The target is a PABC domain-containing protein from Rhabditina, possibly a single domain of it: MEQKQLLGERIYALIDKLYPGHKEAGKITGMMLEIDNSELIMMLQDQDLFRTKVEEASTVLANAGKTA

The starting design is an antibody Fv: VH: QVQLLESGGKLVKPGGSLRLSCAASGFSFSVDTMIWIRQAPGKGLEWISYIKSLYGKTIYADSLMGRFTISRDNAKNSLYLQMNSLRTEDTAVYYCARRNVEFHGGIPLFKPLIHWGQGTLVTVSS VL: DIVMTQSPLSLPVTPGEPASISCRSSQSLLAGAGINGLEWYLQKPGQSPQLLIYLASIRESGVPDRFSGSGSGTDFTLKISRVEAEDAGVYYCMQNNFYGPTFGGGTKVEIK

Computed backbone of the complex, before any changes:
């Protein structure tokens, strides 16, 4: 649980840096935290992979809004 | 107004199979974790399985020994539980529940079960 | 699996009196984490469980302030400062950790 909190703060901050003002940053971070910790640590060390995962989560979120 | 409505519960003989459904509305179903929880008559609550929001990873309680399968259909906003090789001890009310996944920087992450369905009764009896 | 043990199993209470329910986990919920992922639910007769407290001590929106949660690690307590008739039902604690959530056995609160 605490590792997820620390990883969440790092993910959230990196999203804010790479996508300033992203209004879904909290939801995207929460979705990404469901990924295994070892994989999250790898993503935090590889910005191309991180961007890819953020964009995948963002696409899922955008598509969910269309079904409402 | 979040709504979760389970269906498919009925009387089944031991060894039989049954599929439960949970229809969801009022929230973005595909981006939340969904959980099945059961309650045997006069007994407490027992989690069964959950399916994660991103990539759909599934987790099961060890006590099920591979007899149950959770799945979701995001196009239909529906959660399913396929139950095989049913036993009398599987008799219970089955609930679906929503776990909101959202992180707020500087605030502890929490994933409470604030939305539950009304339940559907499964009876396994000869 | 983390086993959650509640006491008492049954708690008859006179209206207006305080009530206290104990929940113990077989392992510290703080192990490696520092966050008490402990929740309290009330299941009123004929209803689905409803969330009262999360993170051991935070009341869910709309829950009366007569409900309070406390504790850390392995020992947790739910208190009702002045029990009302609408508080009757079965109270469950639940831990949320890496191994999937597990529930206590429940405490039936009856109004006498």
């Amino acid at each position: 649980m605490e590792q997820k909190q620390l990883l969440g703060e790092r993910i959230y901050a990196l999203i804010d840096k790479l996508y300033p003002g992203h209004k879904e940053a909290g939801k995207i971070t929460g979705m990404m935290l469901e990924i295994d910790n070892s994989e999250l640590i790898m993503m935090l060390q590889d910005q191309d992979l991180f961007r890819t995962k953020v964009e995948e989560a963002s696409t899922v979120l955008a598509n969910a809004g269309k079904t409402a | 107004q979040v709504q979760l409505l389970e269906s498919g519960g009925k009387l089944v003989k031991p060894g039989g199979s049954l599929r439960l459904s949970c229809a969801a509305s009022g929230f973005s179903f595909s981006v939340d974790t969904m959980i099945w929880i059961r309650q045997a008559p006069g007994k407490g609550l027992e989690w069964i399985s959950y399916i994660k929001s991103l990539y759909g990873k599934t987790i099961y309680a060890d006590s099920l020994m591979g007899r149950f399968t959770i799945s979701r259909d995001n196009a239909k906003n529906s959660l399913y539980l396929q139950m095989n090789s049913l036993r009398t001890e599987d008799t219970a009310v089955y609930y679906c529940a929503r776990r909101n996944v959202e992180f707020h920087g500087g605030i502890p992450l929490f994933k409470p079960l604030i939305h539950w369905g009304q339940g559907t009764l499964v009876t396994v009896s000869s | 699996d983390i086993v959650m043990t509640q006491s008492p199993l049954s708690l008859p209470v006179t209206p207006g009196e305080p009530a206290s329910i104990s929940c113990r986990s077989s392992q510290s919920l703080l192990a490696g984490a520092g966050i008490n992922g402990l929740e309290w639910y009330l299941q009123k007769p004929g209803q689905s469980p409803q969330l009262l407290i999360y993170l051991a001590s935070i009341r869910e929106s709309g829950v009366p302030d007569r409900f309070s949660g406390s504790g850390s690690g392995t020992d947790f307590t739910l208190k009702i400062s002045r029990v009302e008739a609408e508080d009757a039902g079965v109270y469950y604690c639940m831990q949320n950790n890496f191994y999937g959530p597990t529930f206590g056995g429940g405490t039936k609160v009856e109004i006498k």

The site is mostly helical, spanning target residues Q3 to Y12, A25 to D36 and K53 to A68, and the starting design has no reliable pose on the target. Every structure and outcome here is computed, and none is measured. Numbering is sequential along each chain, and binder residues are labelled VH or VL. Each round modifies the running best, at first the starting design.

## Round 1: VH 105

The substitution is G to E at position 105 in CDR-H3, where no contacts can yet be assigned. The variant ranks about level with the start and is dropped. It still lacks a dependable pose, so it says little about this position.

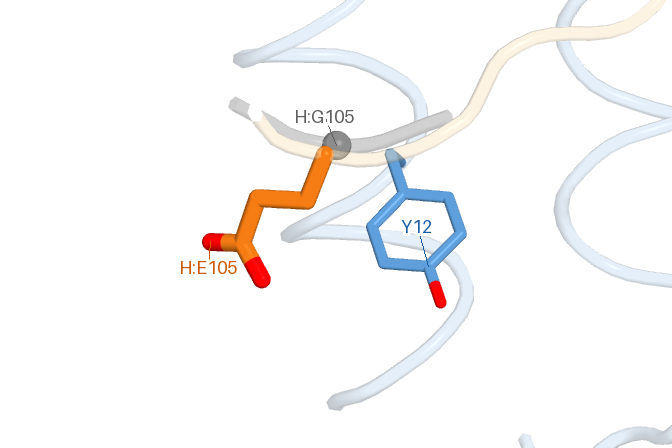
VH G105E near target Y12, with the old side chain gray, the new one orange and target residues blue. Here and below, any dashes link polar atoms that lie close in one sampled model; the description keeps to bonds found in a majority of the models.

## Round 2: VH 53 and 107, VL 31

VH takes S to P at position 53 (CDR-H2) and I to V at position 107 (CDR-H3), and VL takes A to I at position 31 (CDR-L1). None of the old residues has known contacts. The set is predicted to strengthen binding greatly and becomes the running best.

A defined pose appears. VH P53 rests against target M31 and E34, and VH V107 grazes target Q5. VL I31 lies against target Q5 and forms backbone-to-backbone hydrogen bonds with target K4 and Q5. Proline may stiffen its loop and isoleucine adds packing surface, but the credit cannot be divided.

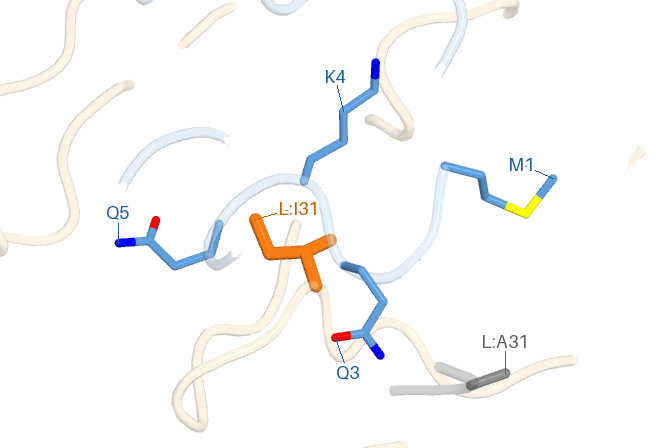
VL A31I with target M1, Q3, K4 and Q5, the old binder overlaid on the new pose.

## Round 3: VH 31

The substitution is V to L at position 31 in CDR-H1. The valine nestles among target K27, M31, V60 and L61, and its backbone hydrogen-bonds to that lysine.

Leucine scores below the running best and is set aside. It reaches target A64 but loses M31, and the hydrogen bonds to target K27 from both this backbone and VH N100 disappear. The longer side chain probably pushes nearby polar groups out of alignment.

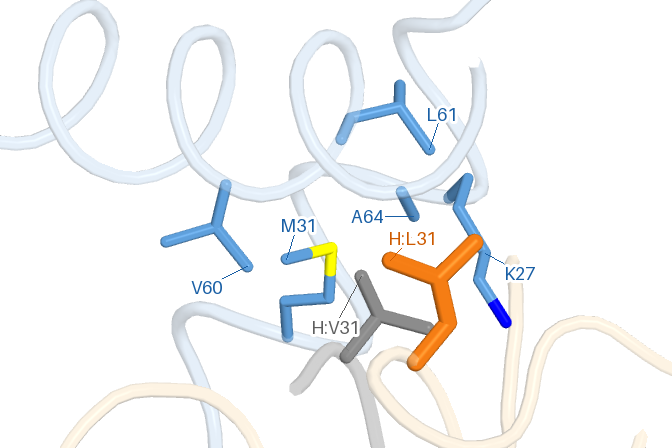
VH V31L among target K27, M31, V60, L61 and A64.

## Round 4: VH 55, 99 and 103

VH takes Y to P at position 55, R to L at position 99 and F to K at position 103. VH Y55 contacts target I35 and hydrogen-bonds to target K53 and E56, while VH R99 forms a salt bridge with target E34. VH F103 sits among target Q5, G8, E9, Y12, T29 and L33, with a backbone hydrogen bond to target G26.

The variant ranks far lower, has no reliable pose and is discarded. Losing two aromatic rings and a charge pair offers several explanations.

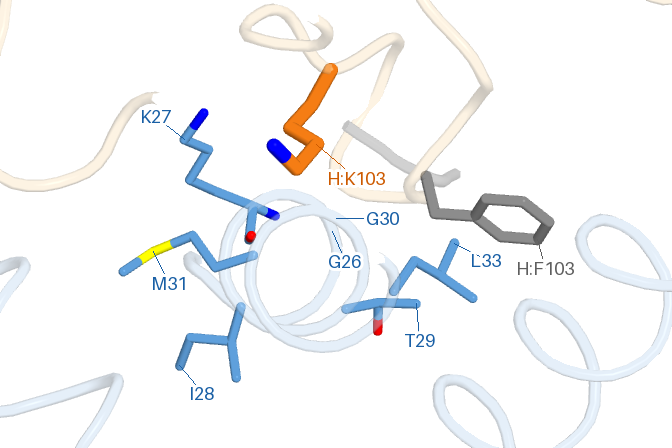
VH F103K overlaid on the earlier pose, near target G26, T29, G30 and L33.

## Round 5: VH 103

F to E at position 103 alone replaces the ring lodged between the target helices bearing Y12 and L33. It is predicted to impair binding severely and is not kept. The pose becomes uncertain, as in the variant with lysine here. This pocket seems to need a large nonpolar group, and burying a charge would carry a cost in lost hydration.

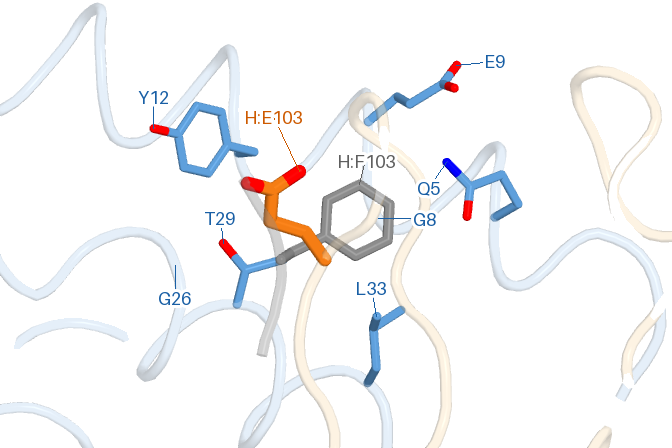
VH F103E overlaid on the earlier pose, with target Q5, E9, Y12, T29 and L33.

## Round 6: VH 32, 54 and 108

The VH substitutions are D to E at position 32, L to V at position 54 and P to A at position 108. VH D32 forms a salt bridge with target K27, VH L54 leans on target A57 and V60, and VH P108 brushes target Q5.

This combination scores far below the running best, loses its defined pose and is dropped. Glutamate keeps the charge and valine stays hydrophobic, so side-chain reach may matter, as may the proline's rigidity.

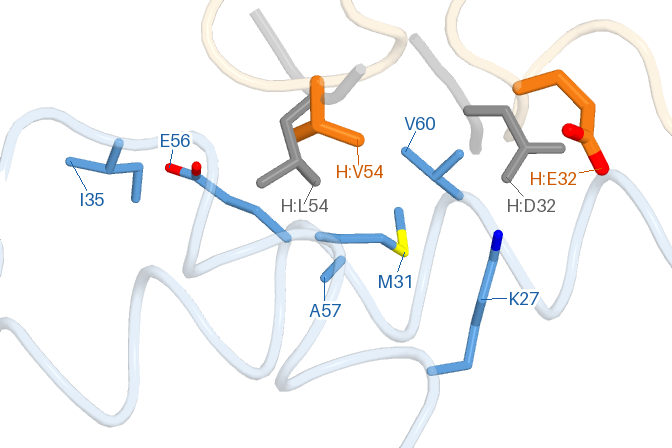
VH L54V and D32E near target K27, M31, A57 and V60.

## Round 7: VH 30, 31 and 32

CDR-H1 takes S to Q at position 30, V to L at position 31 and D to K at position 32. The serine skims target V60 and A64, and the other two both engage target K27.

Binding is predicted to weaken sharply, no clear pose remains, and the running best stays. Leucine was already unfavorable alone, and lysine plausibly adds repulsion from target K27.

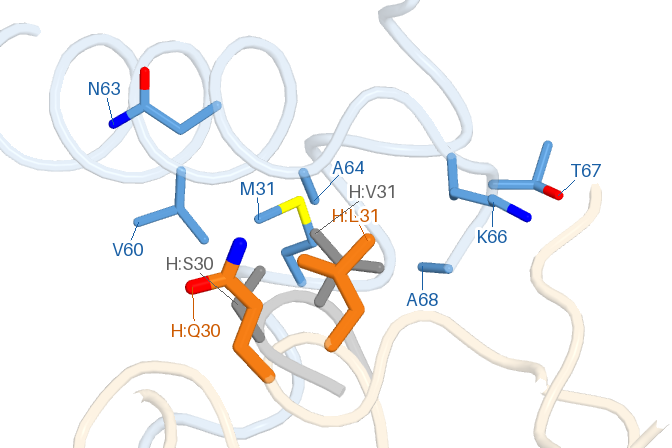
VH V31L and S30Q near target M31, V60 and A64.

## Round 8: VH 55 and 102, VL 97

VH takes Y to F at position 55 and E to D at position 102, and VL takes N to I at position 97. The tyrosine hydrogen-bonds to target K53 and E56, the glutamate lies along target K27, and the asparagine just reaches target M1.

The design ranks much lower, without a trustworthy pose, and is rejected. Phenylalanine lacks tyrosine's hydrogen-bonding hydroxyl, but the other substitutions could equally be responsible.

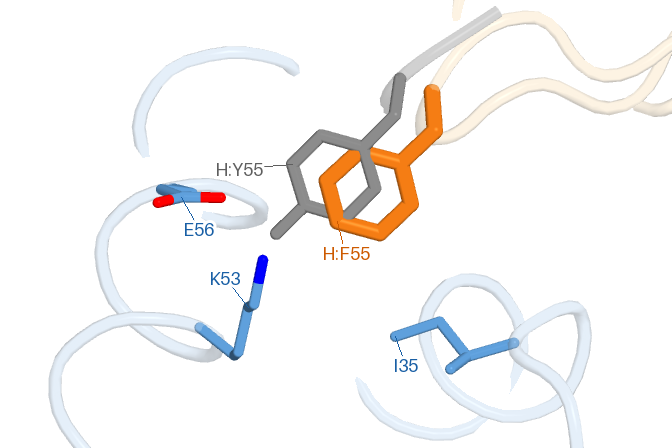
VH Y55F with target I35, K53 and E56.

## Round 9: VH 31 and 105

VH takes V to K at position 31, in the patch around target M31 and L61, and G to L at position 105, which lightly touches target Y12.

The pair is predicted to impair binding heavily and is dropped, with no settled pose. Lysine would bring length and positive charge beside target K27, and leucine may restrict a flexible part of CDR-H3.

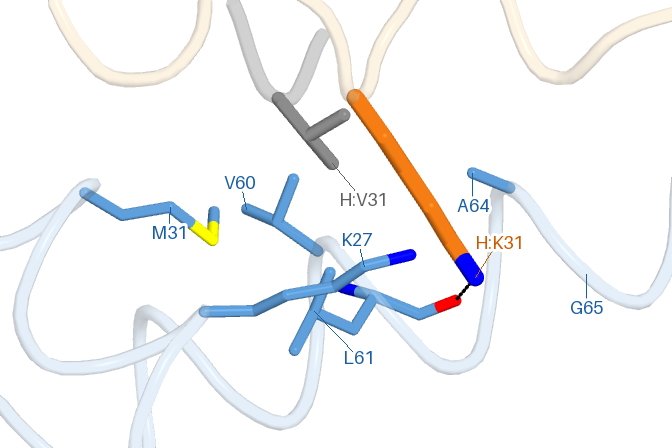
VH V31K near target K27, M31, V60 and L61.

## Round 10: VH 53 and 99, VL 99

VH takes P to K at position 53 and R to L at position 99, and VL takes Y to R at position 99. The proline contacts target M31 and E34, the arginine pairs with that glutamate, and the tyrosine grazes target M1, K4, D36 and N37.

The variant scores far below the running best and is discarded, its pose unresolved. Disrupting the contacts around target E34 is a plausible cause, though no substitution is isolated.

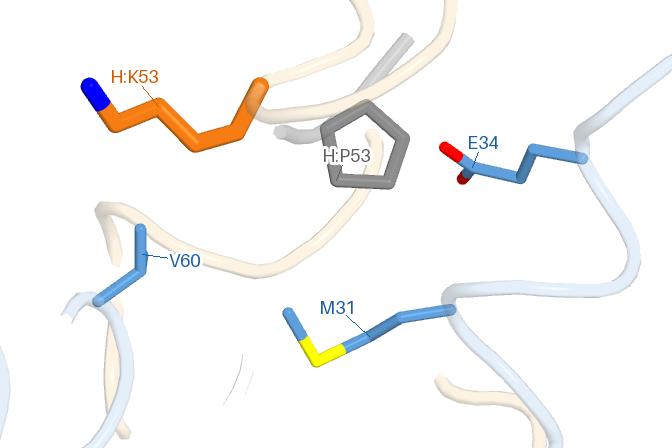
VH P53K beside target M31, E34 and V60.

## Round 11: VL 33

The substitution is A to P at position 33 in CDR-L1, where alanine makes glancing contact with target Q5, L6 and E9. Proline is predicted to improve binding and joins the running best.

It settles against target Q5, while VH F103 trades its packing on that residue for target G26. The proline ring probably adds contact surface and steadies the loop.

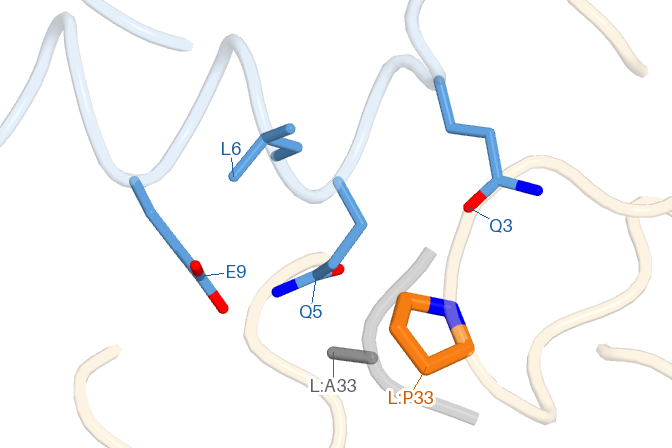
VL A33P with target Q3, Q5, L6 and E9.

## Round 12: VH 108

The substitution is P to V at position 108, which now has no consistent target contact. The variant ranks lower and is not carried forward.

Valine contacts target Q5 and L33, and its backbone and that of VH G106 hydrogen-bond to target Q5. VH Y55 gains packing on target K53, while VH S28 leaves target A64. These mostly added contacts do not explain the result. Proline may help shape CDR-H3, which would also fit the alanine variant in round 6.

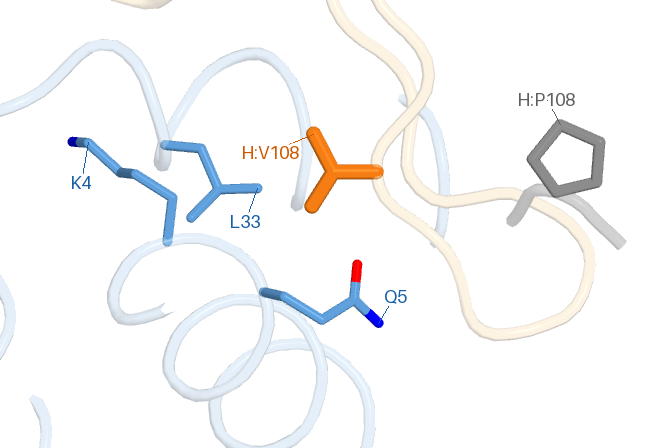
VH P108V with target K4, Q5 and L33, the old binder overlaid on the new pose.

## Round 13: VH 55, VL 30 and 99

VH takes Y to G at position 55, and VL takes L to I at position 30 and Y to I at position 99. VH Y55 hydrogen-bonds to target K53 and E56, VL L30 has no regular contact, and VL Y99 brushes target D36.

The set is predicted to weaken binding and is dropped, although a pose survives. VH G55 only grazes target E56, VL I30 skims target Q3, and VL I99 makes no lasting contact. VH L54 shifts from target V60 to M32 and E56, VH P53 leaves target E34, and VH S28 leaves target A64. Losing the VH tyrosine's hydrogen bonds may let CDR-H2 slip.

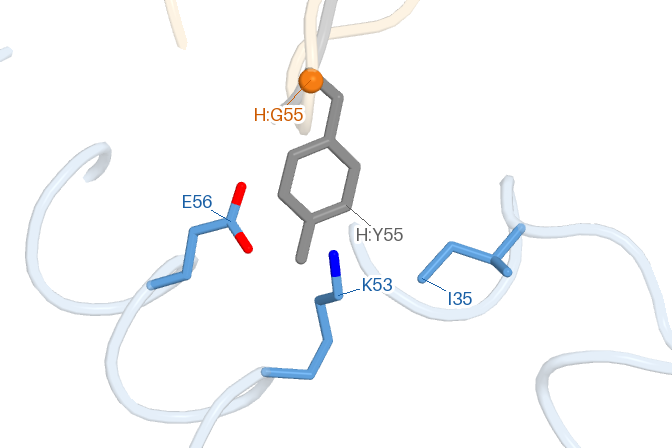
VH Y55G near target I35, K53 and E56.

## Round 14: VH 30, 102 and 111

VH takes S to I at position 30, E to Y at position 102 and K to T at position 111. The serine is at the fringe of target V60 and A64, the glutamate lies on target K27, and the lysine has no steady partner.

This design scores above the running best and replaces it. VH I30 packs against target V60, VH Y102 covers target G26 and K27, and VH T111 remains free of stable contact. VH V101 gains target E34, the VH G106 backbone hydrogen-bonds to target E9, and VH F103 moves its packing from target G26 back to Q5. Broader nonpolar contact is a likely reason, though individual contributions are unknown.

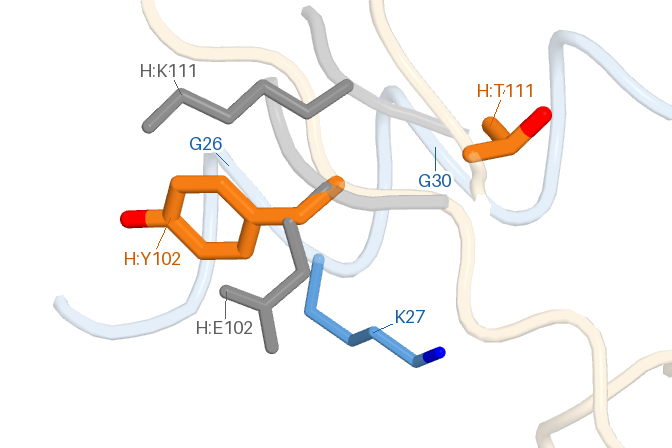
VH E102Y and K111T, with target G26, K27 and G30.

## Round 15: VH 30 and 101

VH takes I to Y at position 30, which contacts target V60, and V to W at position 101, which fits against target G30 and E34.

The variant ranks far lower, cannot be placed reliably and is set aside. Tryptophan may be too bulky where the loop approaches a helix glycine, though the tyrosine could also interfere.

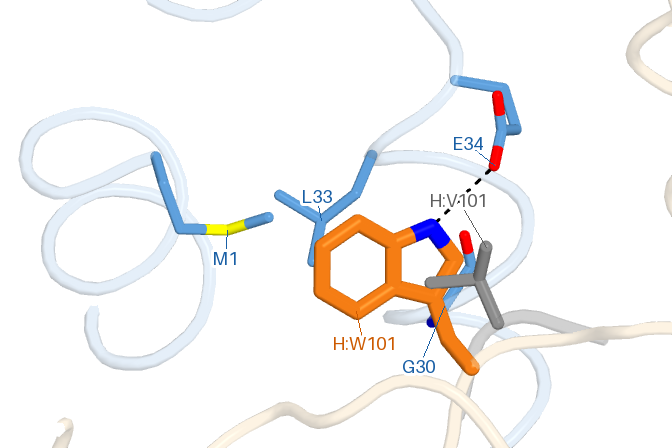
VH V101W near target G30, L33 and E34.

## Round 16: VH 29, VL 99

VH takes F to L at position 29, which has no persistent target contact. VL takes Y to N at position 99, which lightly touches target K4, D36 and N37.

The pair is predicted to strengthen binding and is kept. Neither new residue contacts the target steadily, and VL N97 loses its packing on target M1, so the contacts leave the gain unexplained.

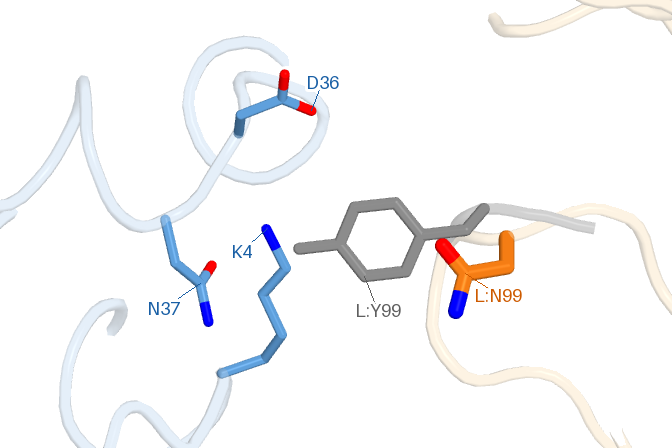
VL Y99N near target K4, D36 and N37.

## What the predictions favor

The round 16 design is the overall best and ranks far higher than the start: VH: QVQLLESGGKLVKPGGSLRLSCAASGFSLIVDTMIWIRQAPGKGLEWISYIKPLYGKTIYADSLMGRFTISRDNAKNSLYLQMNSLRTEDTAVYYCARRNVYFHGGVPLFTPLIHWGQGTLVTVSS VL: DIVMTQSPLSLPVTPGEPASISCRSSQSLLIGPGINGLEWYLQKPGQSPQLLIYLASIRESGVPDRFSGSGSGTDFTLKISRVEAEDAGVYYCMQNNFNGPTFGGGTKVEIK

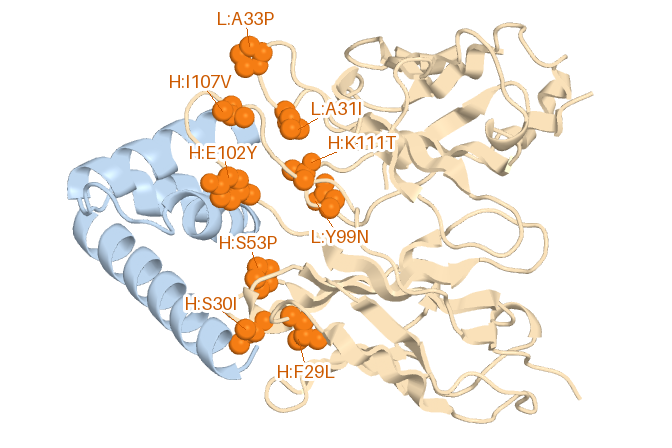
The final complex, with the target pale blue, the binder pale orange and side chains differing from the start as orange spheres.

It carries VH L29, I30, P53, Y102, V107 and T111, and VL I31, P33 and N99.

The predictions favor an aromatic ring at VH 103 between target Y12, T29 and L33, and a compact valine at VH 31 against target K27, M31 and L61. These positions and proline at VL 33, which ends up on target L6, are supported by single substitutions.

Other preferences rest on combined substitutions and the modelled interface. Aliphatic VH I30 and L54 cover target V60, while VH V101 and Y102 lie along the helix bearing target G26 and G30. The target's charges find complementary partners: K27 pairs with VH D32, E34 with VH R99, and D36 with VH K52 and K57. VH Y55 hydrogen-bonds to target E56, and the backbones of VL I31 and VH V107 and L109 hold target Q5.

The predictions argue against a charge at VH 103, longer side chains at VH 31 and replacing the proline at VH 108. More tentatively, they disfavor bulk at VH 101 and removing the polar partners of target K27, E34 and E56.